Scientist: The target is a DUF4123 domain-containing protein from Klebsiella michiganensis: MDSESFYDINEKITNAAFEKNGQCFLLIDASLEQYQSELFLPDILREYKSYPVIFHQRELQSVVPLYLFPLSTFSERDGQLFKNSIYHSLNELKTEKLDSGEGRSVCAWISTDLTGEQLAEQVALSTVQSIQSVGDILLRYYDPSVFGLLMPILDKWQKQQLLSNVNTWSYIDGDGIAQIVNGDGECKKN

The starting nanobody, numbered sequentially along its chain, is: QVQLQESGGGLVQAGGSLRLSCKASGILVDKYIMTWYRQAPGKERELVALILNPVFSATVDSVKGRFTISRDNVQNTVYLEMNNLKPEDTAVYYCNARRHRSALQYWGQGTQVTVSS

In silico complex, binder last:
Amino acid sequence: MDSESFYDINEKITNAAFEKNGQCFLLIDASLEQYQSELFLPDILREYKSYPVIFHQRELQSVVPLYLFPLSTFSERDGQLFKNSIYHSLNELKTEKLDSGEGRSVCAWISTDLTGEQLAEQVALSTVQSIQSVGDILLRYYDPSVFGLLMPILDKWQKQQLLSNVNTWSYIDGDGIAQIVNGDGECKKN
Amino acid sequence: QVQLQESGGGLVQAGGSLRLSCKASGILVDKYIMTWYRQAPGKERELVALILNPVFSATVDSVKGRFTISRDNVQNTVYLEMNNLKPEDTAVYYCNARRHRSALQYWGQGTQVTVSS
């Protein structure tokens, strides 16, 4: 048994994601739509408030379609979306999904004092990195497959810049384990 | 079918050098996130180095300045240059290929590196 139970995962992410005023943001990558899941994005976009991540670089907007959904523990409907997002993220790890080439749409559950618009702006800024002698590059740091690789590689200041104004960044890694990273870039032990 | 074949491991004295190779087939190394991991007996597998994209490569702090990851797109091979080896570098080293925006990944079978004091 190399993964956590759903209840353990739900508890860890709930505690971290809602620590500030019972509110969090669910970050979704819409580039890989899932038509047969609890996170059928067209319905969710119709039924829930969202903040699209807007890039200054126009060419990125259709290639990096990210949405932030504000969720509150005091809303039963938001609670259902929250639980469904955890189920869906775990489903994206199943072998049959890997074989079909379906990707990971659930990126993170984010705790922050920012508004949704401000967080969307911060995510856009973190996704485009300026590297000396190269220019601006796309860094898909929000991708759970990338995020976990970056944390042991980046130094403290780089992580703090990447996660600016984030209290916690919660995600499910490729092994189905809930990972909680605070805004100074330190991973919380479970 | 995708295969990652590691080679270049062996026994070396402390302070020595080795170059590990990871020859890929069934995928192109420039299209995947290529990483090296290692696992010492009784310990968890840990990340050592990665190439995230054509301009971003890095190593973890414990091997910084001693290990270098690189790739050869013509030979479809990823390398780990290991210098100034220490006994604590003794482990099985694994090559890994990871698809962007997916949990899809492939592992090699590993190559043993043993550093004697």

Colleague: All structures and outcomes here are computed predictions, not measurements, and may not reflect real binding.

Scientist: Does L28I+H100Y in the binder favour or disfavour binding?

Colleague: It is predicted to do neither, so the starting design stays. Position 28 in CDR1 makes no lasting contact with either side chain. In CDR3, H100 only grazes target D143 and V146, whereas the larger tyrosine rests against target R140 and V146. Losses elsewhere may offset that: binder L52 leaves target V146, and binder R101 loses its hydrogen bond to target S31.

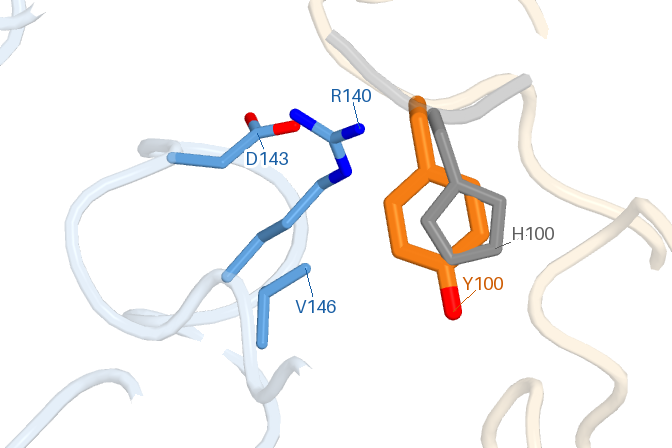
H100Y is shown with the old side chain in gray, the new in orange, and target R140, D143 and V146 in blue. The close-ups each come from a single predicted structure, whose polar contacts are dashed; a bond that most other predictions lack is treated as absent in the text.

Scientist: True or false: Y32W+A58G would cost the binder some binding.

Colleague: False; predicted binding improves greatly, making this the best design so far. Neither aromatic at CDR1 position 32 holds a target contact, and glycine at CDR2 position 58 loosens alanine's contact with target I153. Binder I33, L50 and V55 gain contacts with target V146, L150 and I131 respectively, while binder T35, V55 and F56 lose theirs with target L149, I137 and L150. The hydrophobic surfaces may settle together better, but neither mutation can take sole credit.

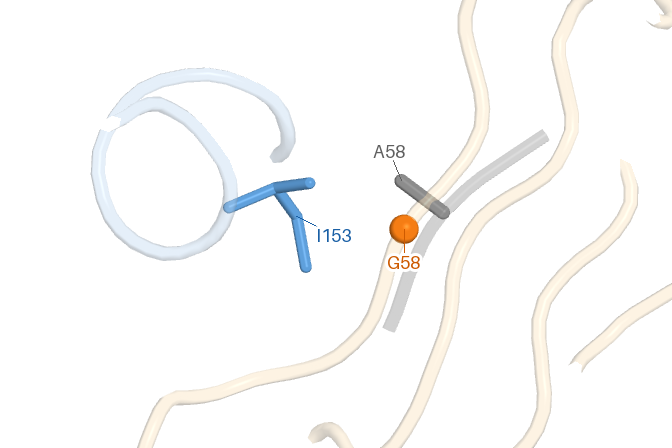
A58G is shown beside target I153.

Scientist: Building on that, would A103F+L104F make binding worse or better?

Colleague: Far worse, by prediction. Both original CDR3 residues meet target L98, L104 only faintly. F103 reaches target L93, L98, R104 and G174, and F104 meets target L98 and D99, but binder F56 loses target I137. The two rings may disturb the fit despite the added contacts.

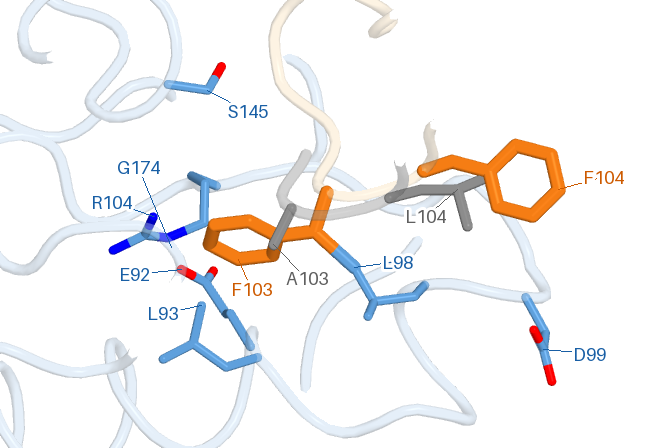
A103F+L104F is shown with target E92, L93, L98, D99, R104, S145 and G174.

Scientist: What is your verdict on N53D+R101T: a help, a hindrance or neither?

Colleague: A large predicted hindrance, with no reliable placement of the binder. N53 in CDR2 only skims target I137. R101 in CDR3, though, hydrogen-bonds to target S31, makes backbone hydrogen bonds with target R104 and D143, and lies against target R140 despite their like charges. Disrupting that network is a plausible cause, although N53D may contribute.

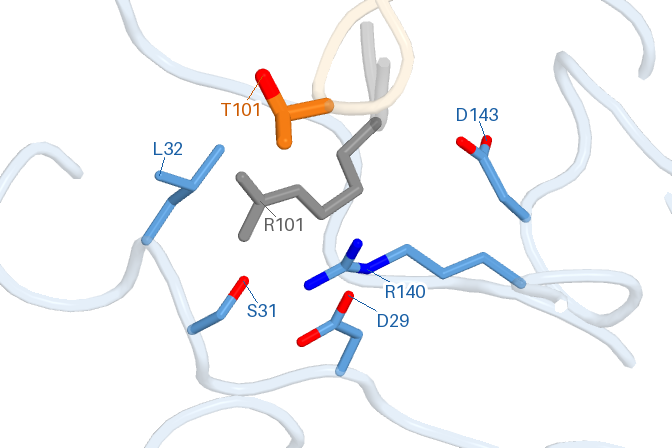
R101T, laid onto the earlier design's pose, is shown with target D29, S31, L32, R140 and D143.

Scientist: Is binding favoured or disfavoured by R98K+R101E?

Colleague: Strongly disfavoured in the model, and the binder shifts. In CDR3, K98 hydrogen-bonds to target S145, replacing R98's contact with target L149. E101 only brushes target L138 and R140, without arginine's hydrogen bonds. CDR2 contacts rearrange, and the binder's framework K64 loses its hydrogen bond to the backbone of target I153. An opposite charge near target R140 apparently cannot make up for these losses.

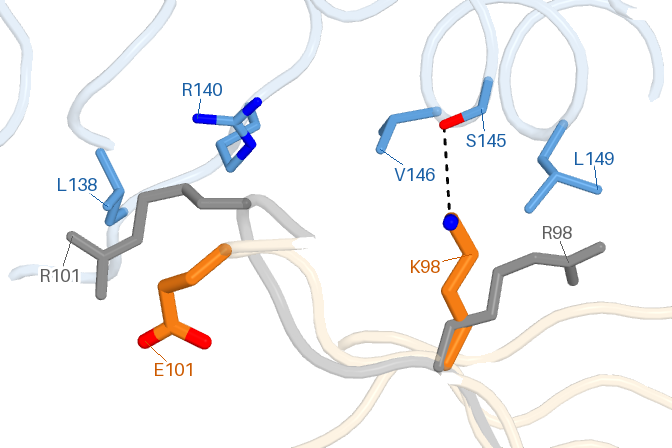
R98K+R101E is shown with target L138, R140, S145, V146 and L149, with the old binder laid onto the new pose.

Scientist: True or false: G58F would weaken binding.

Colleague: True; a large loss is expected. Glycine hardly reaches target I153, while phenylalanine presses against target L150, I153 and L154. Meanwhile binder L50 loses target L150, binder K64 loses its hydrogen bond, and binder R101 parts from target R140. The ring suits this greasy patch chemically, but probably crowds out its neighbours.

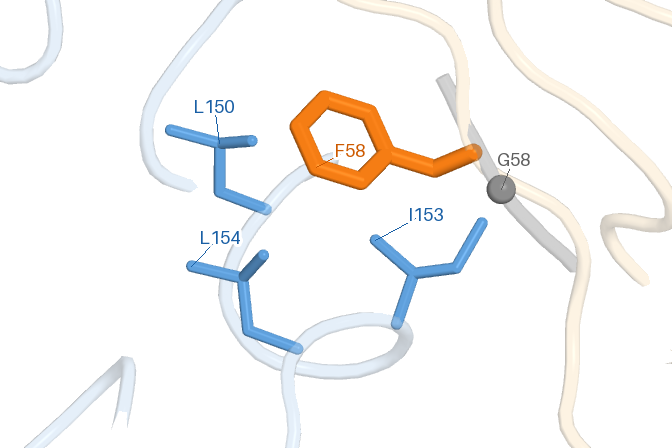
G58F is shown with target L150, I153 and L154.

Scientist: Hypothetically, would S102E make this binder worse or better?

Colleague: Much worse, as modelled. This CDR3 serine has a backbone hydrogen bond with target S145, whereas glutamate finds no stable partner. Binder L50, L52 and F56 also lose target L150, V146 and I137 respectively. Serine may support a loop shape that seats the wider interface.

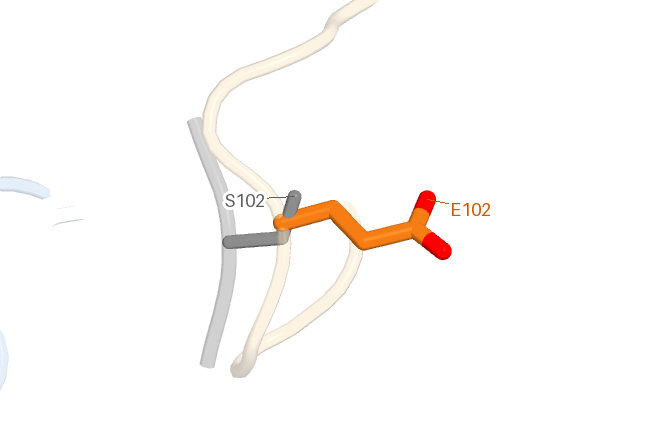
S102E is shown with the old binder laid onto the new pose and no target residue close enough to draw.

Scientist: Is T35F a help, a hindrance or neither?

Colleague: A major hindrance in the prediction, which yields no trustworthy bound arrangement. T35 in CDR1 sits just within reach of target L149. There is probably too little room for a ring, though no new contacts are available to confirm that.

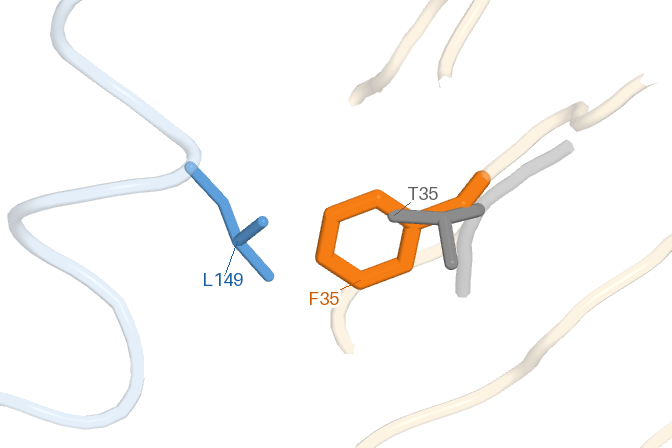
T35F is shown beside target L149.

Scientist: Does S57N favour or disfavour binding?

Colleague: It favours predicted binding and joins Y32W+A58G in the best design so far. Serine and asparagine at this CDR2 position both just graze target I153, so the contacts don't explain the gain.

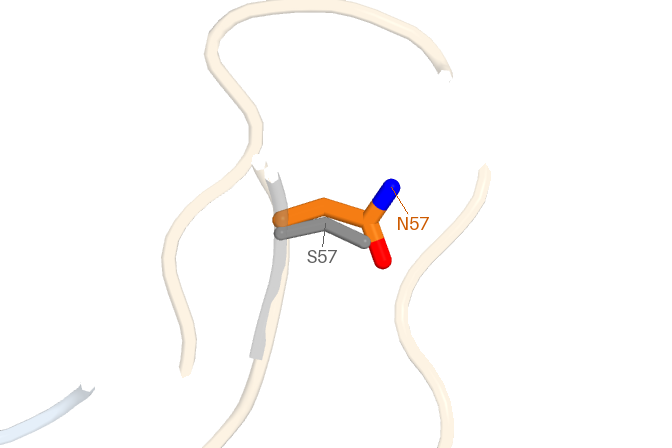
S57N is shown with no target residue close enough to draw.

Scientist: True or false: adding I33W+L104R would cost some binding.

Colleague: True; predicted binding falls sharply. In CDR1, I33 lies against target S145 and V146, while tryptophan keeps only V146. At binder position 104, arginine trades leucine's contact with target L98 for a hydrogen bond to the backbone of target D99. CDR2 gains some contacts, but binder R101 and S102 lose their backbone hydrogen bonds with target R104 and S145, suggesting that CDR3 is unseated. Either mutation could be responsible.

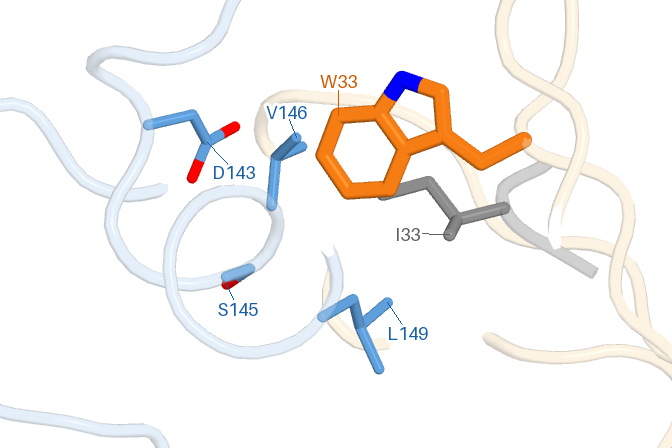
I33W is shown with target D143, S145, V146 and L149.

Scientist: Would V55D leave binding worse or better?

Colleague: Worse, the model suggests. This CDR2 valine lightly touches target I131 and V134. Aspartate sits more firmly against V134, but putting a charge among hydrophobic side chains is probably costly. Binder L50 and L52 also lose target L150 and V146, and binder F56 exchanges target Q129 for L150.

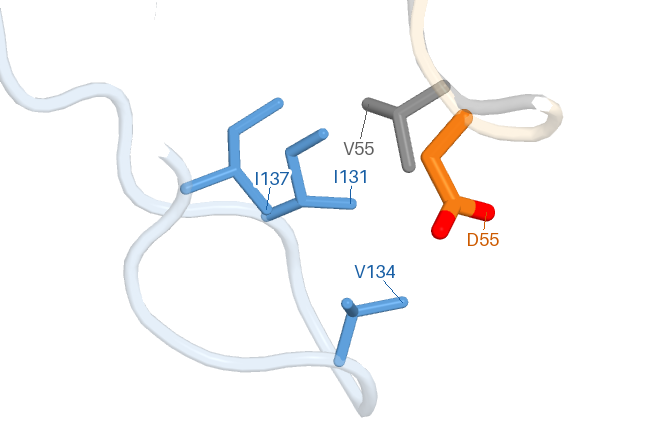
V55D is shown with target I131, V134 and I137.

Scientist: And your verdict on F56Y+H100Y: help, hindrance or neither?

Colleague: A predicted help, and this variant becomes the best design so far. F56 in CDR2 contacts target Q129, I137 and L139. Tyrosine keeps the ring, trades I137 for target L154 and adds a hydrogen bond to Q129, presumably through its hydroxyl. Binder Y100 again replaces histidine's faint contacts with firmer ones on target R140 and V146, and binder L52 again loses V146. Since H100Y brings no gain alongside L28I, F56Y may matter more, but no variant isolates it.

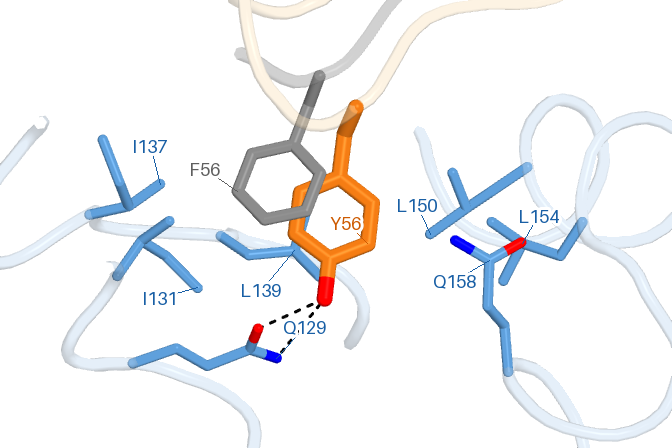
F56Y is shown with target Q129, I131, I137, L139, L150, L154 and Q158.

Scientist: From there, does L50R+R101L favour or disfavour binding?

Colleague: It heavily disfavours predicted binding, and no dependable complex emerges. L50 in CDR2 nestles among target L149, L150 and I153, an unpromising place for a charge. Leucine at binder position 101 removes the polar side chain from a residue hydrogen-bonded to target S31, R104 and D143. Either change could explain the result.

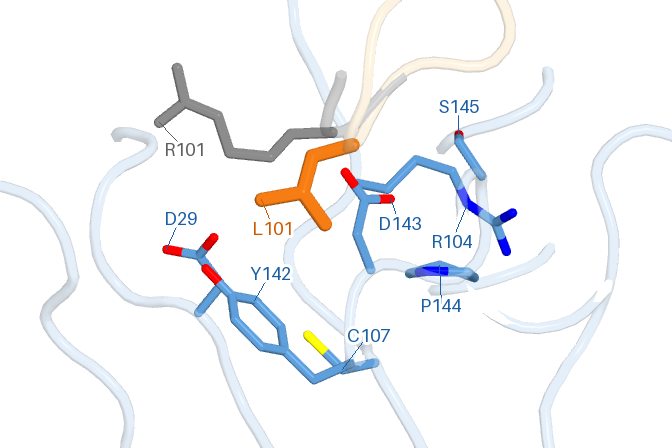
R101L, laid onto the earlier design's pose, is shown with target D29, R104, C107, Y142, D143, P144 and S145.

Scientist: True or false: R98D+S102G would reduce binding.

Colleague: True; the computed loss is large. The shorter aspartate scarcely reaches target L149, which arginine lies against, and glycine loses serine's backbone hydrogen bond with target S145, perhaps by making the loop too flexible. Binder I33 moves from target S145 and V146 to L149, which the binder's framework L47 no longer contacts. The two mutations' effects can't be separated.

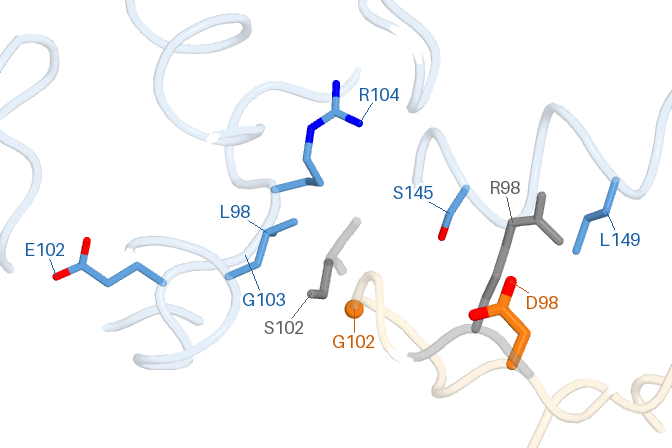
R98D+S102G is shown with target L98, E102, G103, R104, S145 and L149.

Scientist: Hypothetically, would T59R make binding worse or better?

Colleague: Neither, by prediction, so T59 stays. Both side chains at this CDR2 position merely skim target P152 and I153, suggesting a tolerant edge of the interface.

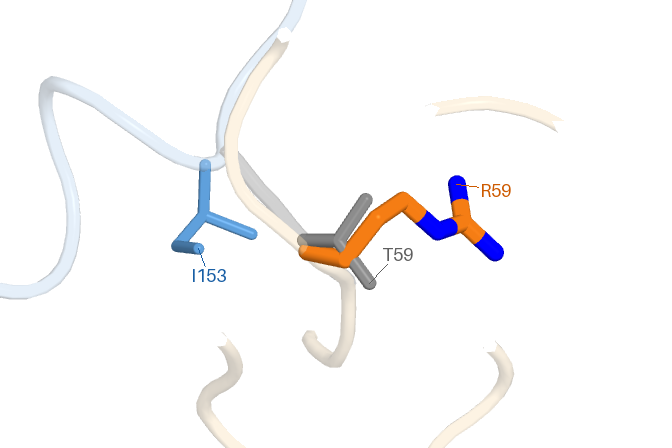
T59R is shown beside target I153.

Scientist: Which design is best overall?

Colleague: The one carrying Y32W+F56Y+S57N+A58G+H100Y. It is predicted to bind far better than the start, with a confidently modelled interface. Its sequence is: QVQLQESGGGLVQAGGSLRLSCKASGILVDKWIMTWYRQAPGKERELVALILNPVYNGTVDSVKGRFTISRDNVQNTVYLEMNNLKPEDTAVYYCNARRYRSALQYWGQGTQVTVSS

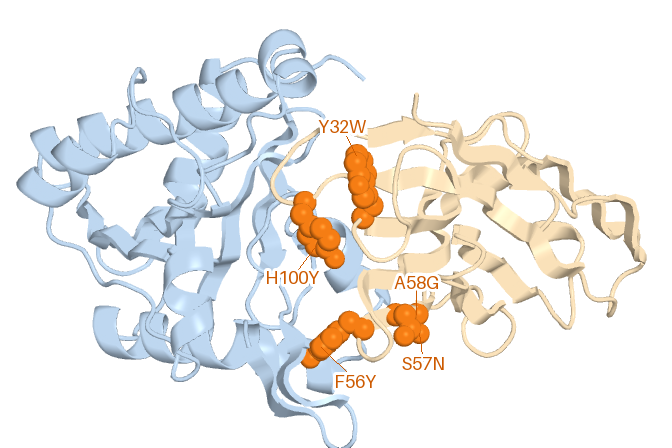
The whole final complex is shown with the target in pale blue, the binder in pale orange, and side chains that differ from the start as orange spheres.

Scientist: So what does this target want from a binder?

Colleague: The predictions favour hydrophobic side chains of moderate size on its greasy surface: binder I33 at target V146, binder L47 and L50 around target L149, L150 and I153, and binder V55 at target I131, V134 and I137. They also favour glycine at binder position 58, asparagine at 57, and the pair of tyrosines at 56 and 100, with Y56 hydrogen-bonding to target Q129. Binder W32 comes along without a clear role.

In CDR3, they favour keeping R98's long reach to target L149, and the hydrogen bonds from R101 and S102 to target S31, R104, D143 and S145. Binder K64 adds another to the backbone of target I153.

They argue against bulky rings at binder positions 35 and 58, a negative charge at 55, and replacing R101 or S102. Arginine at 50 and larger residues at 33, 103 and 104 also look risky, though that evidence comes only from paired mutations. Extra contacts seem worth little when they displace the existing hydrogen bonds and hydrophobic fit.